# Shaping a minibinder for a baseplate assembly protein

The target is a baseplate assembly protein from Bacillota, or possibly one domain of it.

Target sequence: MSYQRARERQSRQDNYNTSELGNVTSSGKEINAIGLGEYREVPLIAPFGIRWNPPSGASVQLIKNWSMGSNIVAVGTIVDEEIEPGEVELYSQGGAKIQLKNDGTVIINEHFKINPDGSTERI

Starting binder: SNKIFDYSKEELFELRKEKLDELVKNDPQGAIRSIKNLKKRQPQLPFTKEQIEEMSKDVDKKLAELAQ

Structure prediction before any mutation:
Amino acid sequence: MSYQRARERQSRQDNYNTSELGNVTSSGKEINAIGLGEYREVPLIAPFGIRWNPPSGASVQLIKNWSMGSNIVAVGTIVDEEIEPGEVELYSQGGAKIQLKNDGTVIINEHFKINPDGSTERI
Amino acid sequence: SNKIFDYSKEELFELRKEKLDELVKNDPQGAIRSIKNLKKRQPQLPFTKEQIEEMSKDVDKKLAELAQ
């Protein structure tokens, strides 16, 4: 029974975990994260036309492609802030935000409002 | 392709402390966020409550020293 065979079996057992939570240790085009292991150069997944960059310390959902053994991606962060059901918000850690409200208004940085009829106001 | 590293839980703890030390110097808000999220998500992470509290106290101490 060789040392290599024992390590291979343990790796195959780890491959059954297709997802896990990670903590970001380095941000960038590709991130590093620590979950049940250390993951480096993890690409970020988003729809085309959107880029995101989770800050260090963020909680990210990691998805493993176990058929490759070493192919892991980050698909999003845990969002802890509440918004109304049905609403959407884009935000950054510095506080900039675009809010799509259930009443049909768009609010930018909490101070610029676009009404459903297209009129605008400072608030 | 990306790189996956298997460490013991103790090795992961030492690595996380090292990265927190870097954050305190280079991104203090990142260090604060890291501690907040480590505490909030502890059951899903390979760190004990005691280890997270140790890291939290160390970050608080170092941030206080920088504010002086």

All structures and binding effects here are computed predictions; none are measured.

## The N-terminal loop and the first helix

Tyr7, in the binder's N-terminal loop, rests against target Glu38 and hydrogen bonds to it. If Tyr7Arg is made, would you expect a stronger or weaker binder?

Stronger, in the prediction, so this becomes the working design. Arg7 forms a salt bridge with Glu38, and binder Lys3, Ile4 and Leu12 gain contacts. Pairing with the acid probably outweighs the cost of a positive charge near target Arg40.

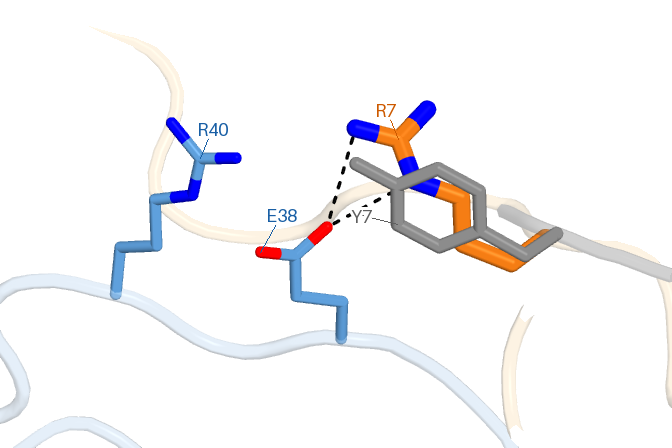
Tyr7Arg beside target Glu38 and Arg40, with the old side chain in gray, the new one in orange and target residues in blue. Here and below, any dashes link polar atoms that lie close in one sampled model; the text goes by what most predictions agree on, which may be fewer bonds.

Leu12, in the binder's first helix, lies against target Ile34, Gly37 and Glu38. Does Leu12Asn enhance predicted binding?

No, it reduces it sharply, and Leu12 stays. The variant cannot be placed reliably on the target. Asparagine is similar in size but polar, so this patch likely needs a nonpolar partner.

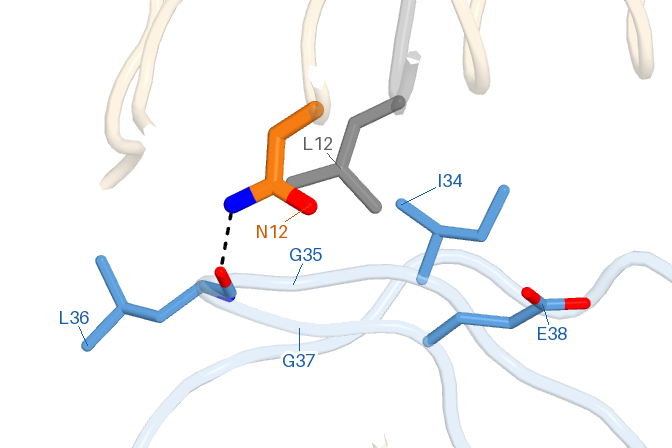
Leu12Asn with the target stretch from Ile34 to Glu38.

Binder Phe5 lies across target Glu38 and Arg40, and its backbone hydrogen bonds to that of Glu38. Is the Phe5Gln variant expected to hold onto the target as well as the working design?

No, it holds on less well in the model and is dropped. Gln5 keeps the same partners and the backbone bond, though binder Ile4 loses touch with target Ile72. A flat ring may cover the stems of those charged side chains better than a flexible amide does.

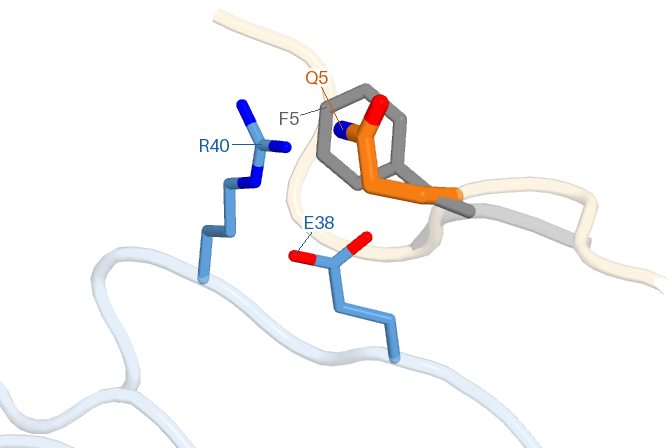
Phe5Gln next to target Glu38 and Arg40.

## The second helix and position 5

Pro43, in the binder's second helix, has no lasting contact with the target. Can you tell whether Pro43Ala improves the predicted affinity?

Predicted affinity is about steady, and the working design keeps proline. Alanine does not engage the target either, so any gain in helix stability seems to matter little for binding.

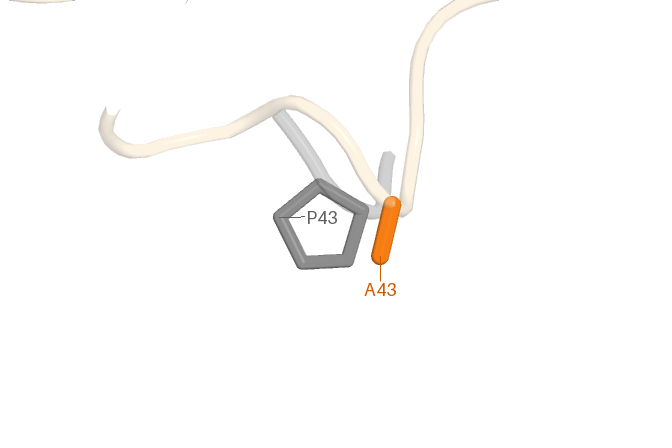
Pro43Ala, with no target residue near enough to be drawn.

Back in the loop, binder Phe5 still covers target Glu38 and Arg40. Would Phe5Ser give a stronger or weaker binder in the model?

Weaker, as computed, so this step is discarded. No dependable bound arrangement emerges. Serine can form the same backbone bond in principle, but probably offers too little surface to replace the ring.

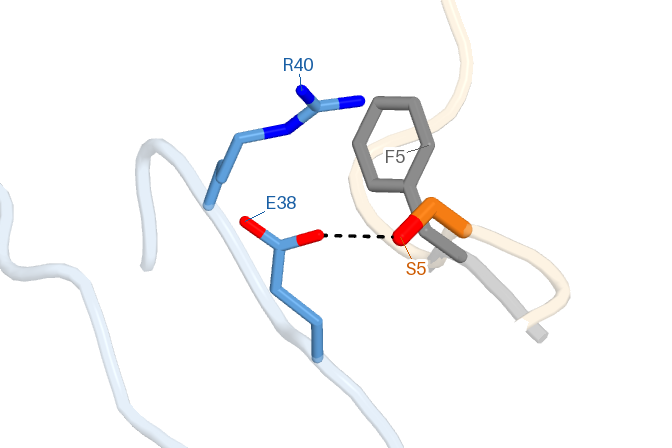
Phe5Ser alongside target Glu38 and Arg40.

Gln44, in the binder's second helix, touches target Leu21. Is Gln44Leu predicted to enhance binding?

No, predicted binding falls, and glutamine is retained. Leu44 touches Leu21 too, so the contacts do not explain the loss. A hydrophobic neighbor on the target is no guarantee that a hydrophobic mutation will help.

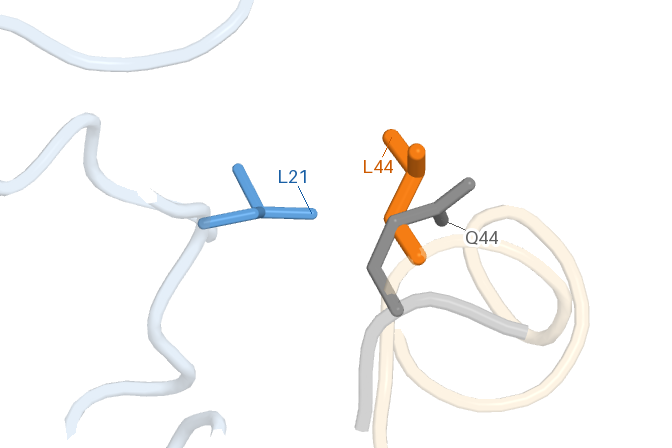
Gln44Leu near target Leu21.

Consider once more the ring of binder Phe5, set against target Glu38 and Arg40. With Phe5Asn, does the modelled binder still hold on as well?

No, its predicted hold is far weaker, and Phe5 remains. Its position on the target becomes uncertain. Glutamine, serine and asparagine all fall short, which suggests a need for a large nonpolar face, and only the longest of them preserves a clear binding mode.

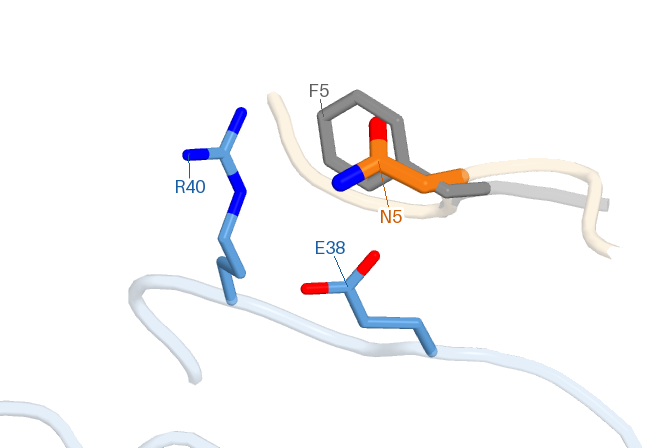
Phe5Asn with target Glu38 and Arg40.

Arg41, in the binder's second helix, lies along target Leu21 and Ile78 and forms a salt bridge with Asp80. Could you say whether Arg41Tyr improves the computed affinity?

Yes, computed affinity improves, and Tyr41 joins Arg7 in the working design. The salt bridge goes, but the ring keeps Leu21 and Ile78 and also reaches target Ser59. An aromatic face likely suits these hydrophobic residues well enough to repay the lost charge pair.

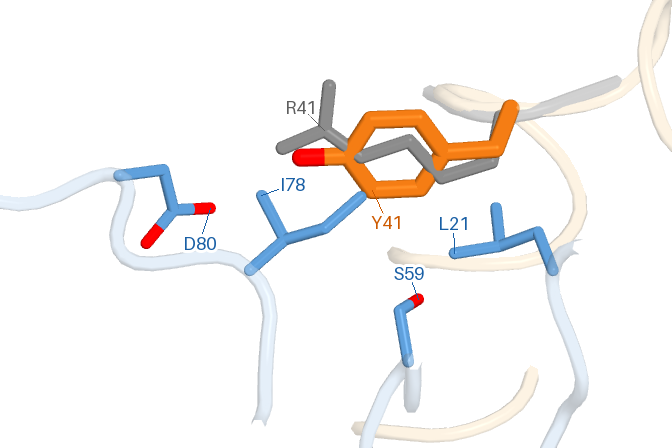
Arg41Tyr among target Leu21, Ser59, Ile78 and Asp80.

## The patches around target Tyr39 and Gly57

Ile4, in the binder's N-terminal loop, nestles among target Tyr39, Lys64, Trp66, Ser70 and Ile72. If Ile4Val is made, would you call the predicted binder stronger or weaker?

Weaker in the prediction, so isoleucine stays. Val4 reaches only Tyr39 and Ile72, and neighboring binder Lys3 loses target Pro43 and Ile72. Being a carbon shorter probably leaves the site underfilled.

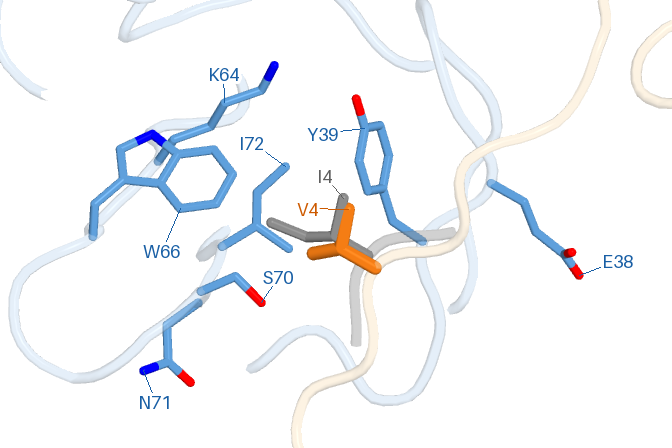
Ile4Val amid target residues including Tyr39, Lys64, Trp66, Ser70 and Ile72.

Arg33, in the binder's second helix, runs along target Pro55 and Gly57, hydrogen bonding to Gln93 and the backbone of Ser56. Does Arg33Gln enhance binding in the model?

No, modelled binding is reduced, and the mutation is set aside. Gln33 only grazes target Gly57 and Asp80. Binder Lys3 picks up target Glu41, but binder Phe5, Arg16 and Leu38 all lose contacts. Arginine's reach and hydrogen bond donors appear to help seat the whole binder.

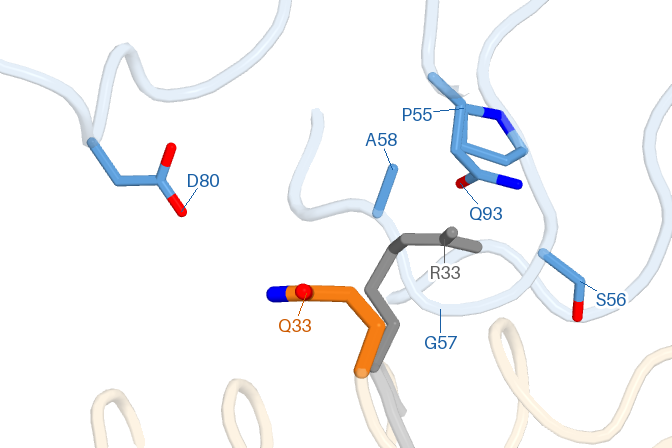
Arg33Gln near target Pro55, Ser56, Gly57, Asp80 and Gln93.

Return to binder Ile4, enclosed by target Tyr39, Lys64, Trp66, Ser70 and Ile72. Is the Ile4Lys variant predicted to hold on as well as before?

No, it is expected to hold on less well and is not kept. Lys4 rests only on Tyr39 and brings its charge close to target Lys64. Repulsion may contribute, but since uncharged valine also loses ground, a snug nonpolar fit is the likelier common requirement.

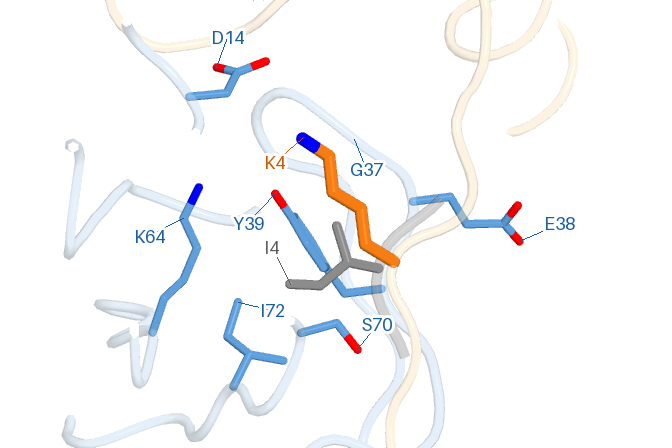
Ile4Lys with target residues including Tyr39, Lys64, Ser70 and Ile72.

## Around target Ser56, Asn23 and the Ile34 to Glu38 stretch

Leu23, in the binder's first helix, touches target Ser56. Would you say that Leu23Phe improves the predicted affinity?

Affinity is computed to be much the same, so leucine is kept. Phe23 adds contact with target Thr25, and binder Asp27 gains a hydrogen bond to Ser56. The site apparently accepts either hydrophobic residue, and extra contacts need not bring a net gain.

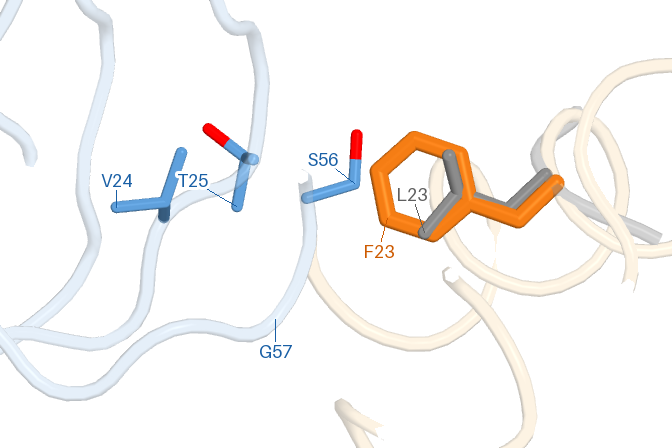
Leu23Phe beside target Val24, Thr25, Ser56 and Gly57.

Ser34, in the binder's second helix, lightly brushes target Asn23, Ser56 and Gly57. With Ser34Glu, do you expect a stronger or weaker binder?

Much weaker, by prediction, and serine stays. The model finds no convincing way to dock the variant. Serine's light contacts may conceal a tight space, where glutamate would crowd the target and bury a charge without a partner.

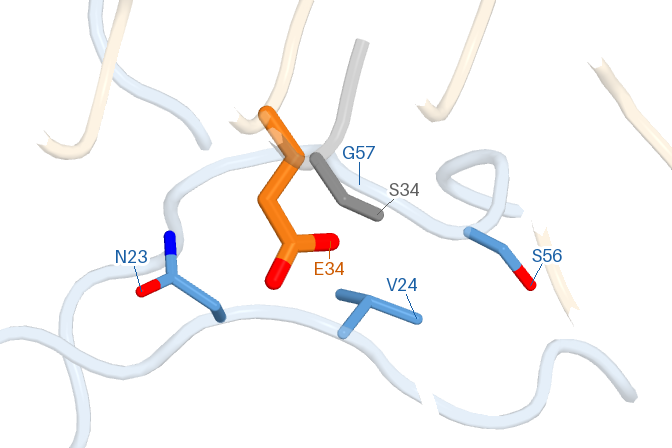
Ser34Glu facing target Asn23, Val24, Ser56 and Gly57.

Arg7, in the binder's N-terminal loop, pairs with target Glu38 while sitting close to the like charge of target Arg40. Does Arg7Asn enhance computed binding?

No, predicted binding drops steeply, so Arg7 is retained. There is no trustworthy bound structure to inspect. Tyrosine and arginine both reach Glu38, whereas asparagine is probably too short and has no charge to attract it.

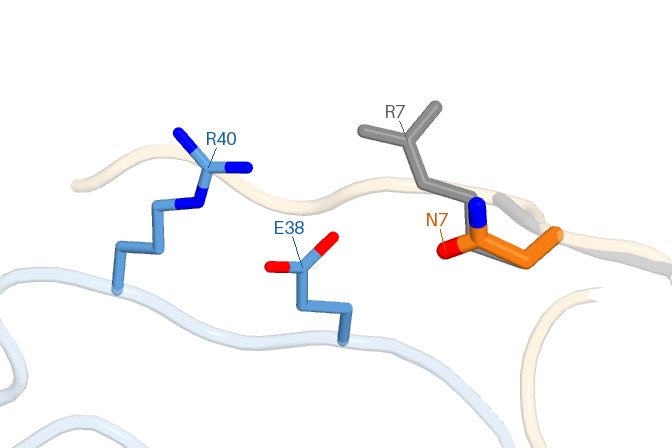
Arg7Asn next to target Glu38 and Arg40.

Pro46, in the loop after the binder's second helix, sits against target Gly35. Does the Pro46His variant keep as good a hold in the model?

No, the modelled hold is poorer, and proline remains. His46 meets target Leu36 instead, while binder Leu38 loses target Asn23 and binder Phe47 loses target Ile34. Proline's compact, rigid ring may shape the loop so that nearby residues can reach the target.

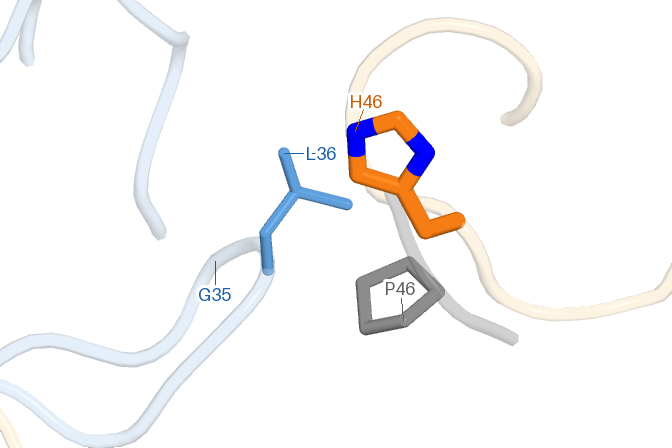
Pro46His by target Gly35 and Leu36.

Arg16, in the binder's first helix, hydrogen bonds to target Asn23 and lies against Thr25 and Ile34. Can you tell whether Arg16Met improves the predicted affinity?

Yes, predicted affinity improves greatly, and Met16 enters the working design. It keeps only the contact with target Ile34, while binder Ser34 now hydrogen bonds to Asn23. Methionine probably covers the hydrophobic Ile34 without the cost of burying a charge, leaving Asn23 free for the serine.

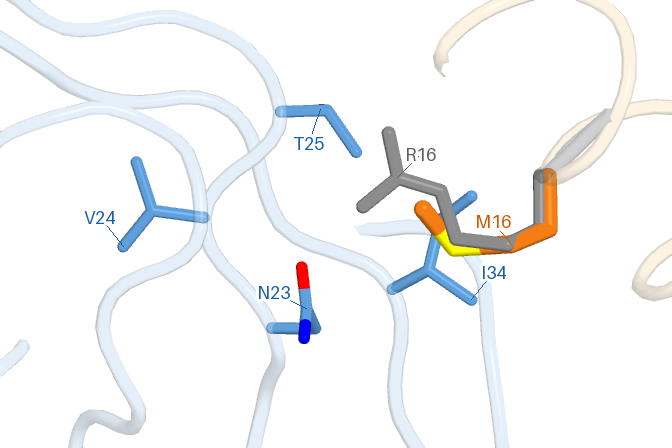
Arg16Met with target Asn23, Val24, Thr25 and Ile34.

## What this target wants from a binder

The best design carries Tyr7Arg, Arg41Tyr and Arg16Met. It is predicted to bind far better than the starting binder, with a confidently modelled interface.

Final binder: SNKIFDRSKEELFELMKEKLDELVKNDPQGAIRSIKNLKKYQPQLPFTKEQIEEMSKDVDKKLAELAQ

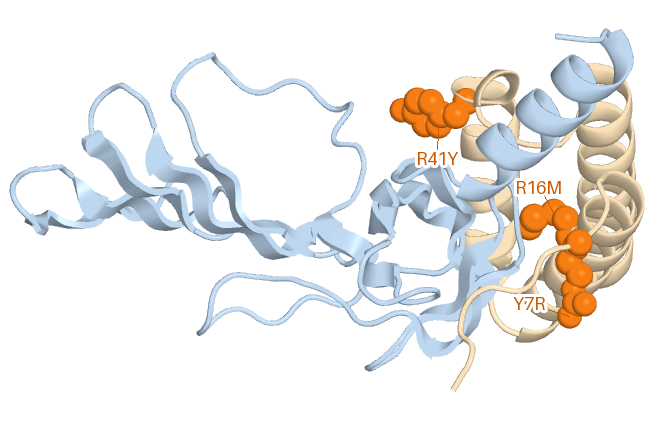
The whole final complex, with the target in pale blue, the binder in pale orange and the side chains that differ from the start as orange spheres.

In the binder's N-terminal loop, the predictions favor backbone hydrogen bonds from Lys3 and Phe5 to target Arg40 and Glu38, supported by well-fitted side chains. Isoleucine at position 4 fills the site beside target Tyr39 and Ile72, an aromatic ring at 5 covers Glu38 and Arg40, and a long, positive residue at 7 pairs with Glu38.

In the first helix, they favor nonpolar residues toward the target's Ile34 to Glu38 stretch, with leucine at 12 and methionine at 16. Position 23 tolerates leucine or phenylalanine.

In the second helix, they favor arginine at 33 to reach target Ser56 and Gln93, a small serine at 34 to bond with Asn23, and tyrosine at 41 over Leu21 and Ile78. In the final model that tyrosine also hydrogen bonds to target Asp80, which forms a salt bridge with binder Lys40. Glutamine is preferred to leucine at 44 and proline to histidine at 46, while proline and alanine serve about equally at 43.

The predictions advise against shrinking or charging binder position 4, putting polar residues at 5 or 12, shortening 7 or 33, and placing a bulky acid at 34. They favor judging each arginine by its surroundings: it helps where it reaches polar partners, at 7 and 33, but gives way to uncharged residues beside the target's hydrophobic side chains, at 16 and 41.